# Mutating a nanobody against MoaD

The target was MoaD, a molybdopterin biosynthesis protein from the Azotobacter group: MPTLFVPAPFRKSVEDLSRLEVGAGSVSALLREVDTRYPGFNAQLHGPDGSVKKYIRIFVNGKDIKALDGMETALDTRDEVFIVSAMAGG

The starting binder was a 114-residue nanobody, numbered sequentially rather than by an antibody scheme: QVQLQESGGGLVQAGGSLRLSCAASGSSTDFIQAGWYRQAPGKQREFVAISVGGYLLYAGSVKGRFTISRDNAKNTVYLQMNSLEPEDTAVYYCNVEDDRYGYWGQGTQVTVSA

Here is the predicted structure of the unmutated complex.
Amino acid sequence: MPTLFVPAPFRKSVEDLSRLEVGAGSVSALLREVDTRYPGFNAQLHGPDGSVKKYIRIFVNGKDIKALDGMETALDTRDEVFIVSAMAGG
Amino acid sequence: QVQLQESGGGLVQAGGSLRLSCAASGSSTDFIQAGWYRQAPGKQREFVAISVGGYLLYAGSVKGRFTISRDNAKNTVYLQMNSLEPEDTAVYYCNVEDDRYGYWGQGTQVTVSA
């Protein structure tokens, strides 16, 4: 299963875990599965317009998803997904 | 508890270089993530460079010009900034995370003149 690495500001919403194994085929599917397990998780990532907040970045295996297929970036079982937040709140 | 002290900021002309340092002290030095962020006046704080999970992550605007590194013996995180541009002007903040908490420094000013 892909591994999601959760930055410190978001860990309270996922039982104080710094990493989660999440079965999903894409970044969007991974985020949806996390929100299903932990309702409200995705609300922390999105601004009022529904897009990802500007101070949040998402990386797969060290590459920014903006340089890949964005939210539809495909995930394999060994992939590592990182959420990066410049803001301390969460 | 962890305390962070940034240093190495200052005034530099465009094209110049600076090396920022962030010395960590306190009860935990086993960080799973260490990185640098910056905030220009009137803008939101933004990601610059992070070392996490065996990866070095860079903002697109600094990739190829900035290098993050760490000296574990000194508990110090560095940011080497080359080919500086006026748009790099900001307060630079060090951040580290252990498996429970994130910690922030007070920031160091970098000013790049044309």

All structures and binding changes described here were computed, not measured.

The nanobody's framework residues Y37 and R45 rested on target A86, and F47 on target F59 and V84. In CDR2, I50, V52, Y55 and L57 covered the target's strands around F59, F82 and V84. In CDR3, E97 and D98 met the target helix carrying A8 and R11. Each trial mutated the best design so far, called the parent.

Trial 1. E97Q+D98E+Y101F altered CDR3, where E97 formed a salt bridge with target R11, D98's backbone hydrogen-bonded to that arginine, and Y101 brushed the helix. This form was predicted to grip less tightly than the parent. Q97 kept the contacts with target A8 and E98 the backbone bond, but the salt bridge vanished, making the lost charge a likely cause.

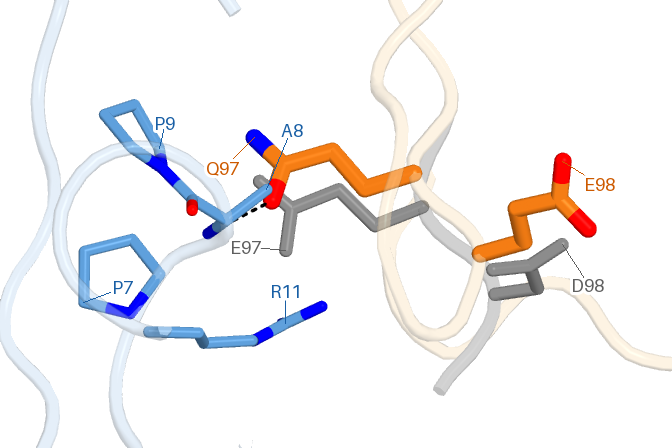
E97Q+D98E beside target A8 and R11, with old side chains gray, new ones orange and target residues blue. The close-ups each come from a single predicted structure, whose polar contacts are dashed; the text goes by what most predictions agree on, which may be fewer bonds.

Trial 2. I32D+Y101D+G102S changed peripheral residues: I32 grazed target R11 and S18, and the other two lay by target A8. The modelled variant associated less readily than the parent. D32 had no steady contact, while D101 and S102 only skimmed A8, differences too small to explain the result.

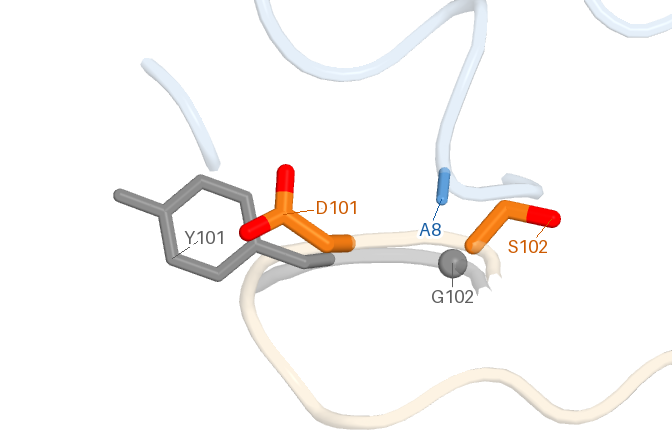
Y101D+G102S beside target A8.

Trial 3. I50L+G102N replaced an isoleucine resting on target V84 and a glycine near target A8. The pair was expected to lower affinity. L50 still met V84, N102 pressed against A8, and binder F47 reached target R57. However, binder E97 lost A8 and D98 lost its bond to target R11, suggesting that the asparagine displaced CDR3.

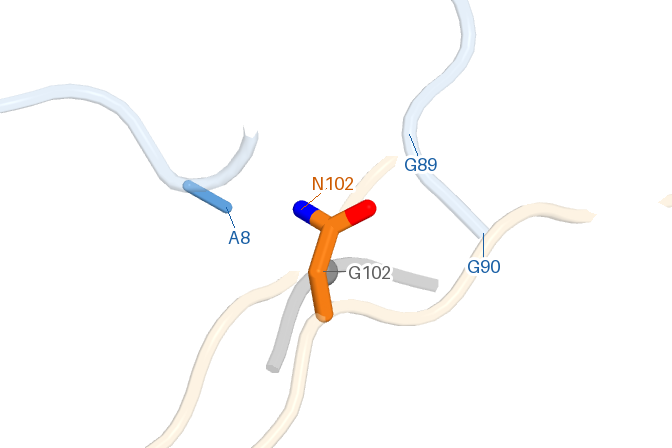
G102N with target A8, G89 and G90.

Trial 4. E97T+D99L removed the glutamate holding target A8 and R11, along with an aspartate lightly touching target R11, D16 and S18. Mutated this way, the binder was predicted to bind far less strongly. T97 scarcely reached R11, L99 stayed peripheral, and binder R45 left target A86. Threonine probably lacked the reach and charge to anchor the loop.

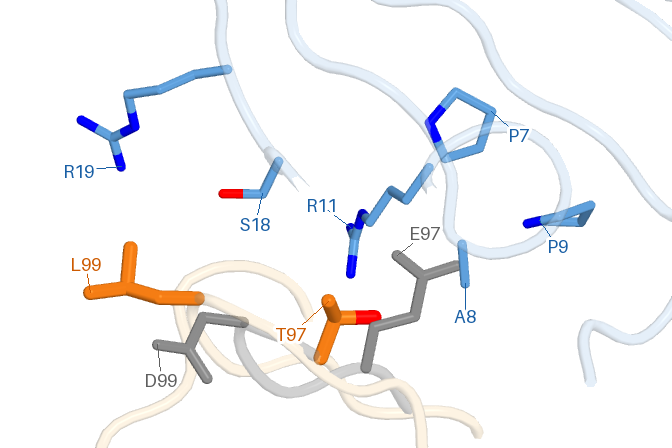
E97T+D99L near target A8, R11 and S18.

Trial 5. Y55W+Y58D+D99F changed two marginal residues and Y55, which lay against target N61, G62, E80 and F82 and hydrogen-bonded to E80. The prediction flagged the variant as probably looser than the parent. W55 kept the bond but no longer packed against E80, while D58 and F99 remained marginal. No single culprit emerged.

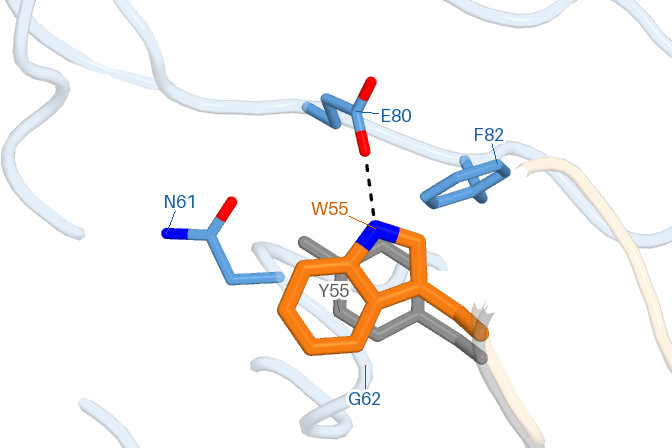
Y55W among target N61, G62, E80 and F82.

Trial 6. D98E+D99Y+Y101R changed three residues near target R11, of which only D98 bonded to it. Owing to these mutations, the modelled complex weakened. E98 and Y99 both made backbone hydrogen bonds to R11, so lost bonds were not the explanation. Making the loop more positive beside a target arginine may have been unfavorable.

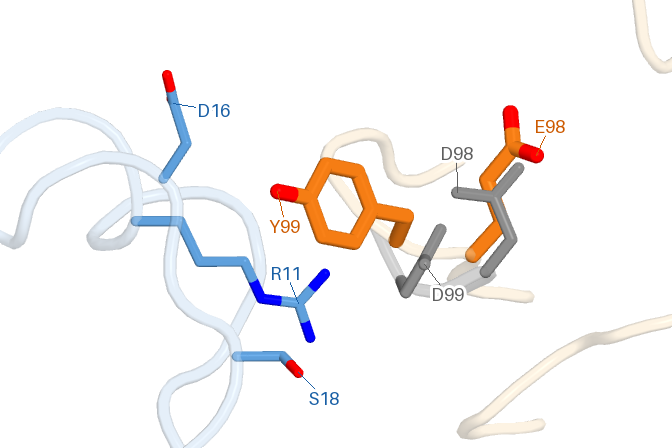
D98E+D99Y near target R11, D16 and S18.

Trial 7. D99P alone replaced the aspartate that skimmed target R11, D16 and S18. This form was predicted to grip about as tightly as the parent and was not kept. P99 gained a backbone hydrogen bond to R11, perhaps offsetting the loss of a negative charge nearby.

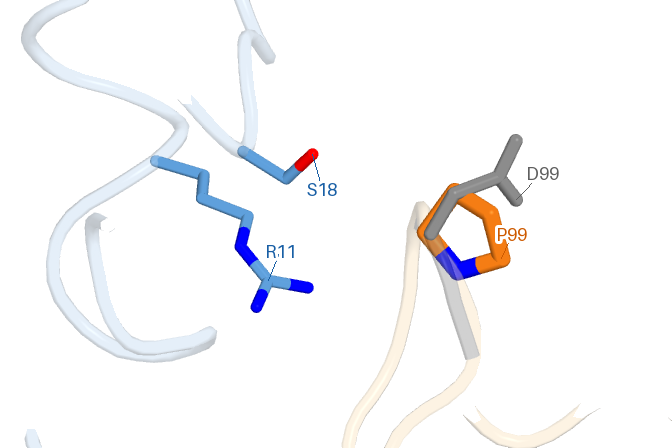
D99P beside target R11 and S18.

Trial 8. G53A+Y55R+D99P combined that proline with mutations of G53, which grazed target E80 and F82, and Y55, which hydrogen-bonded to E80. The modelled variant associated more readily and became the parent. A53 packed against target F5 and F82, R55 formed a salt bridge with E80 and hydrogen bonds to target N61, and binder L57 reached F82. P99 again bonded to target R11. Since D99P alone had been neutral, the gain probably involved the added methyl group, the new charge pair, or both.

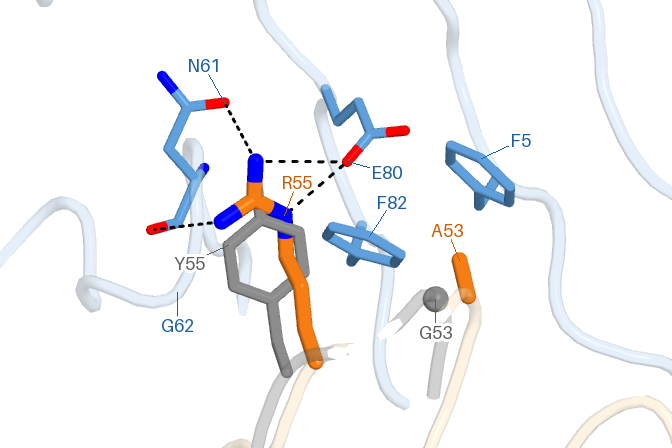
G53A+Y55R among target F5, N61, E80 and F82.

Trial 9. L57P+E97L+P99M replaced the leucine covering target F59, G62 and F82, and two residues bonded to target R11. The combination was expected to lower affinity sharply. The binder could not be placed reliably, leaving its contacts unknown. Proline may have distorted CDR2, and leucine could not supply E97's salt bridge.

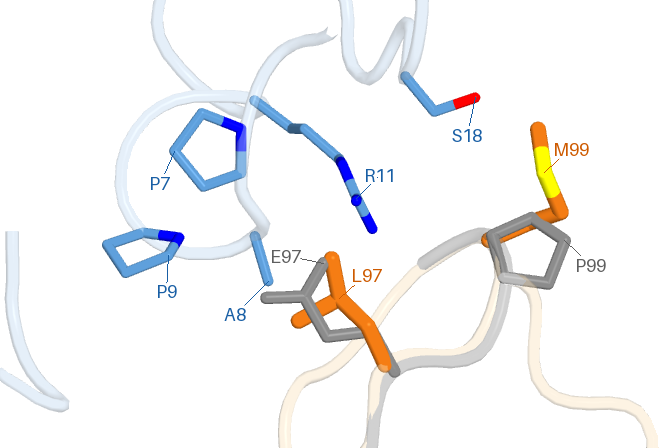
E97L+P99M laid onto the parent's pose, near target A8 and R11.

Trial 10. P99W exchanged the proline whose backbone bonded to target R11. With this mutation, the binder was predicted to bind far less strongly. W99 only brushed target R11, D16 and S18, and binder R55 lost a hydrogen bond to target N61. Proline's rigid ring may have been holding this parent's loop in a useful shape.

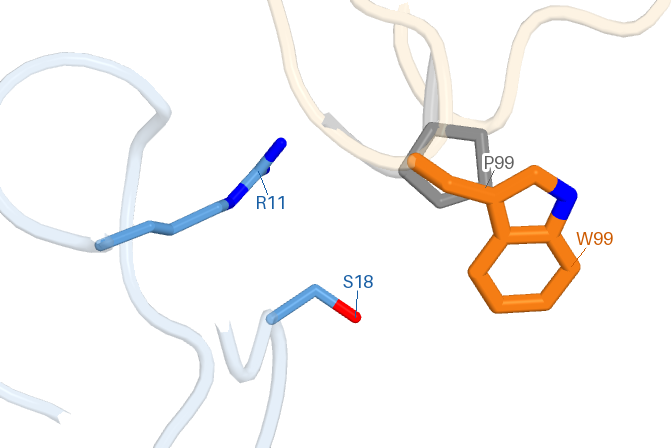
P99W beside target R11 and S18.

Trial 11. V52N+R55P+L57V changed three residues touching target F82, including the arginine paired with target E80. The prediction flagged the variant as probably much looser than the parent. No dependable pose emerged. Losing the charge pair and reducing nonpolar cover over the target's aromatic rings were plausible causes.

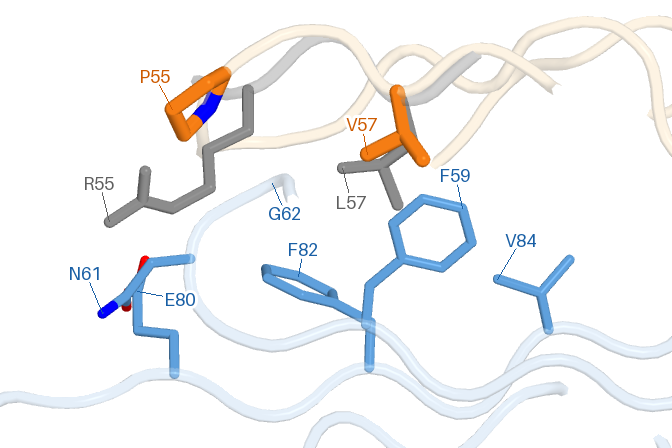
R55P+L57V laid onto the parent's pose, near target F59, N61, E80 and F82.

Trial 12. Q33R+I50N replaced a CDR1 glutamine with no steady contact and the isoleucine on target V84. With the pair, the computed complex strengthened, and the variant became the parent. R33 hydrogen-bonded to the backbone of target F5 and I83 and lay against P7, despite the like charge of target R11 nearby. Binder Y37 gained target V84 and S85, and E97 gained P7, although N50 made no lasting contact and R55 lost a bond to target N61. Arginine's long reach to the target backbone probably outweighed those losses.

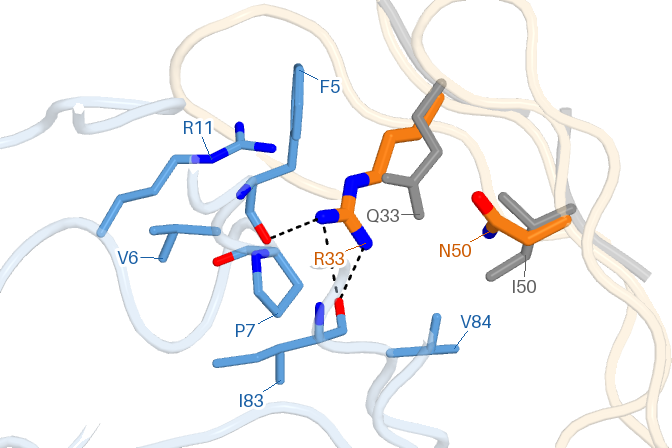
Q33R+I50N among target F5, P7, R11, I83 and V84.

Trial 13. P99S put a small polar residue in place of the proline bonded to target R11. This form was predicted to grip far less tightly. Its placement was uncertain, but serine's small size suggested that the problem was greater loop flexibility rather than crowding.

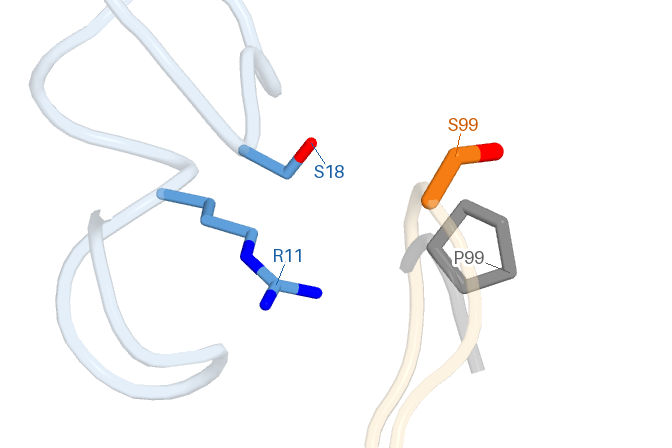
P99S beside target R11 and S18.

Trial 14. P99W removed the same proline beside target R11, now in the parent carrying R33 and N50. The modelled variant associated far less readily and had no reliable pose. Both small and large replacements had now fared poorly, consistent with a structural role for proline in these later parents.

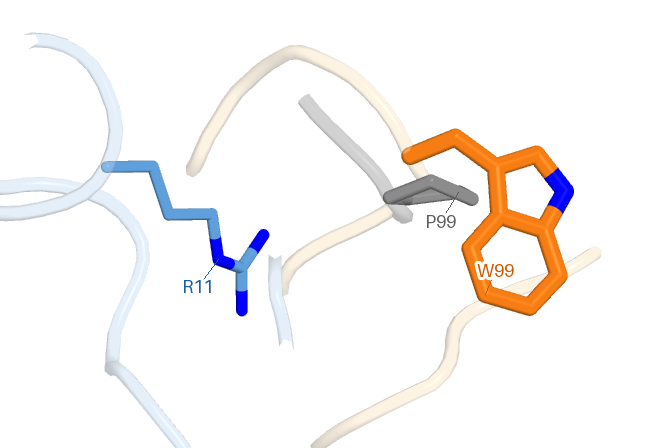
P99W laid onto the parent's pose, beside target R11.

Trial 15. L57G+R100P changed the leucine on target F59, G62 and F82 and an arginine grazing target A8 and R11. The pair was expected to lower affinity greatly. No trustworthy contacts could be assigned. Glycine would have left the aromatic patch uncovered, though the added proline might also have bent CDR3.

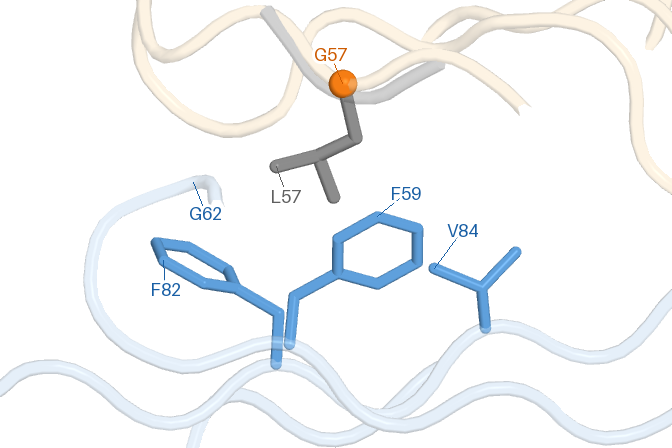
L57G laid onto the parent's pose, near target F59, G62 and F82.

Trial 16. R33N+A53L+G102R replaced the arginine bonded to the target backbone, the alanine on target F5 and F82, and the glycine by target A8. So mutated, the binder was predicted to bind far less strongly. Its position was unresolved. Asparagine may have been too short to reach, or the two larger residues too bulky to fit.

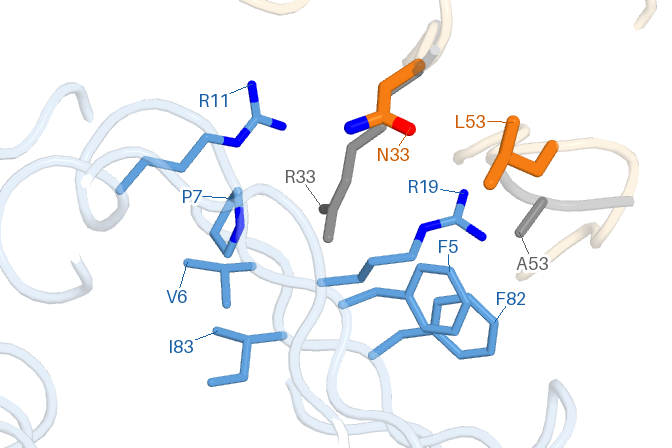
R33N+A53L laid onto the parent's pose, near target F5, P7, F82 and I83.

Trial 17. N50L replaced the asparagine that had no steady target contact. The prediction flagged the variant as probably tighter, and it became the parent. L50 restored packing against target V84, although binder R33 lost its bond to target F5 and Y37 left target S85. A nonpolar side chain apparently suited the valine better. This also hinted that G102N had been the liability in trial 3, though leucine was never compared with isoleucine in isolation.

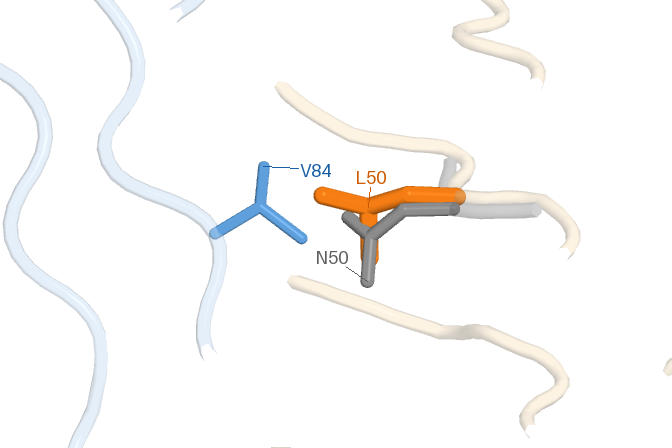
N50L beside target V84.

Trial 18. A59V enlarged a binder alanine that lightly touched target R57. The computed complex stayed about as stable as before, and the parent was retained. V59 still only grazed R57, probably lying too far out for the extra bulk to matter.

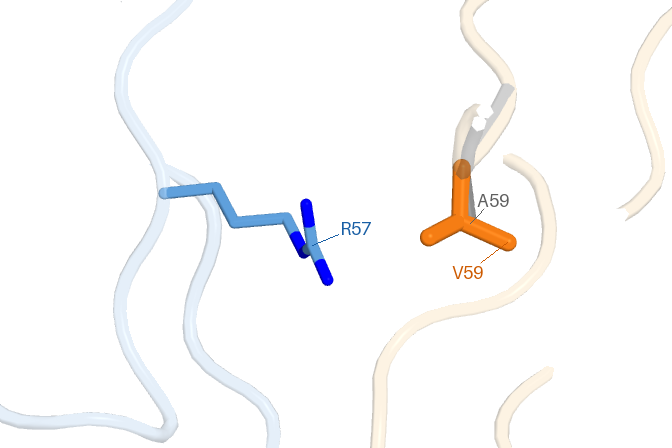
A59V beside target R57.

The best design came from trial 17 and carried Q33R+I50L+G53A+Y55R+D99P: QVQLQESGGGLVQAGGSLRLSCAASGSSTDFIRAGWYRQAPGKQREFVALSVAGRLLYAGSVKGRFTISRDNAKNTVYLQMNSLEPEDTAVYYCNVEDPRYGYWGQGTQVTVSA

It was predicted to bind far better than the starting nanobody, with a confidently modelled interface.

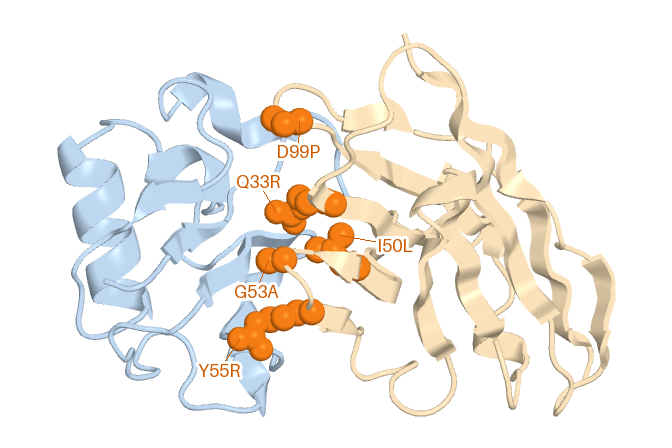
The whole final complex, with the target pale blue, the binder pale orange and side chains that differ from the start as orange spheres.

Overall, the predictions favored nonpolar cover over the target's strands. Binder F47, L50, V52 and L57 covered target F59, F82 and V84, while the small A53 fitted against target F5 and F82. Framework residues Y37, R45 and W104 extended the interface around target A86.

Around that core, they favored long, charged side chains on the binder: glutamate at 97 for target R11, arginine at 55 for target E80 and N61, and arginine at 33 for target P7 and the I83 backbone. None of these was tested alone. Binder positions 98 and 99 held target R11 through their backbones, and proline at 99, neutral at first, was costly to replace later.

The predictions argued against serine or tryptophan at binder position 99 and preferred leucine to asparagine at 50. Less directly, because the mutations came in groups, they disfavored removing E97's charge, shrinking L57, placing proline in CDR2 and enlarging G102.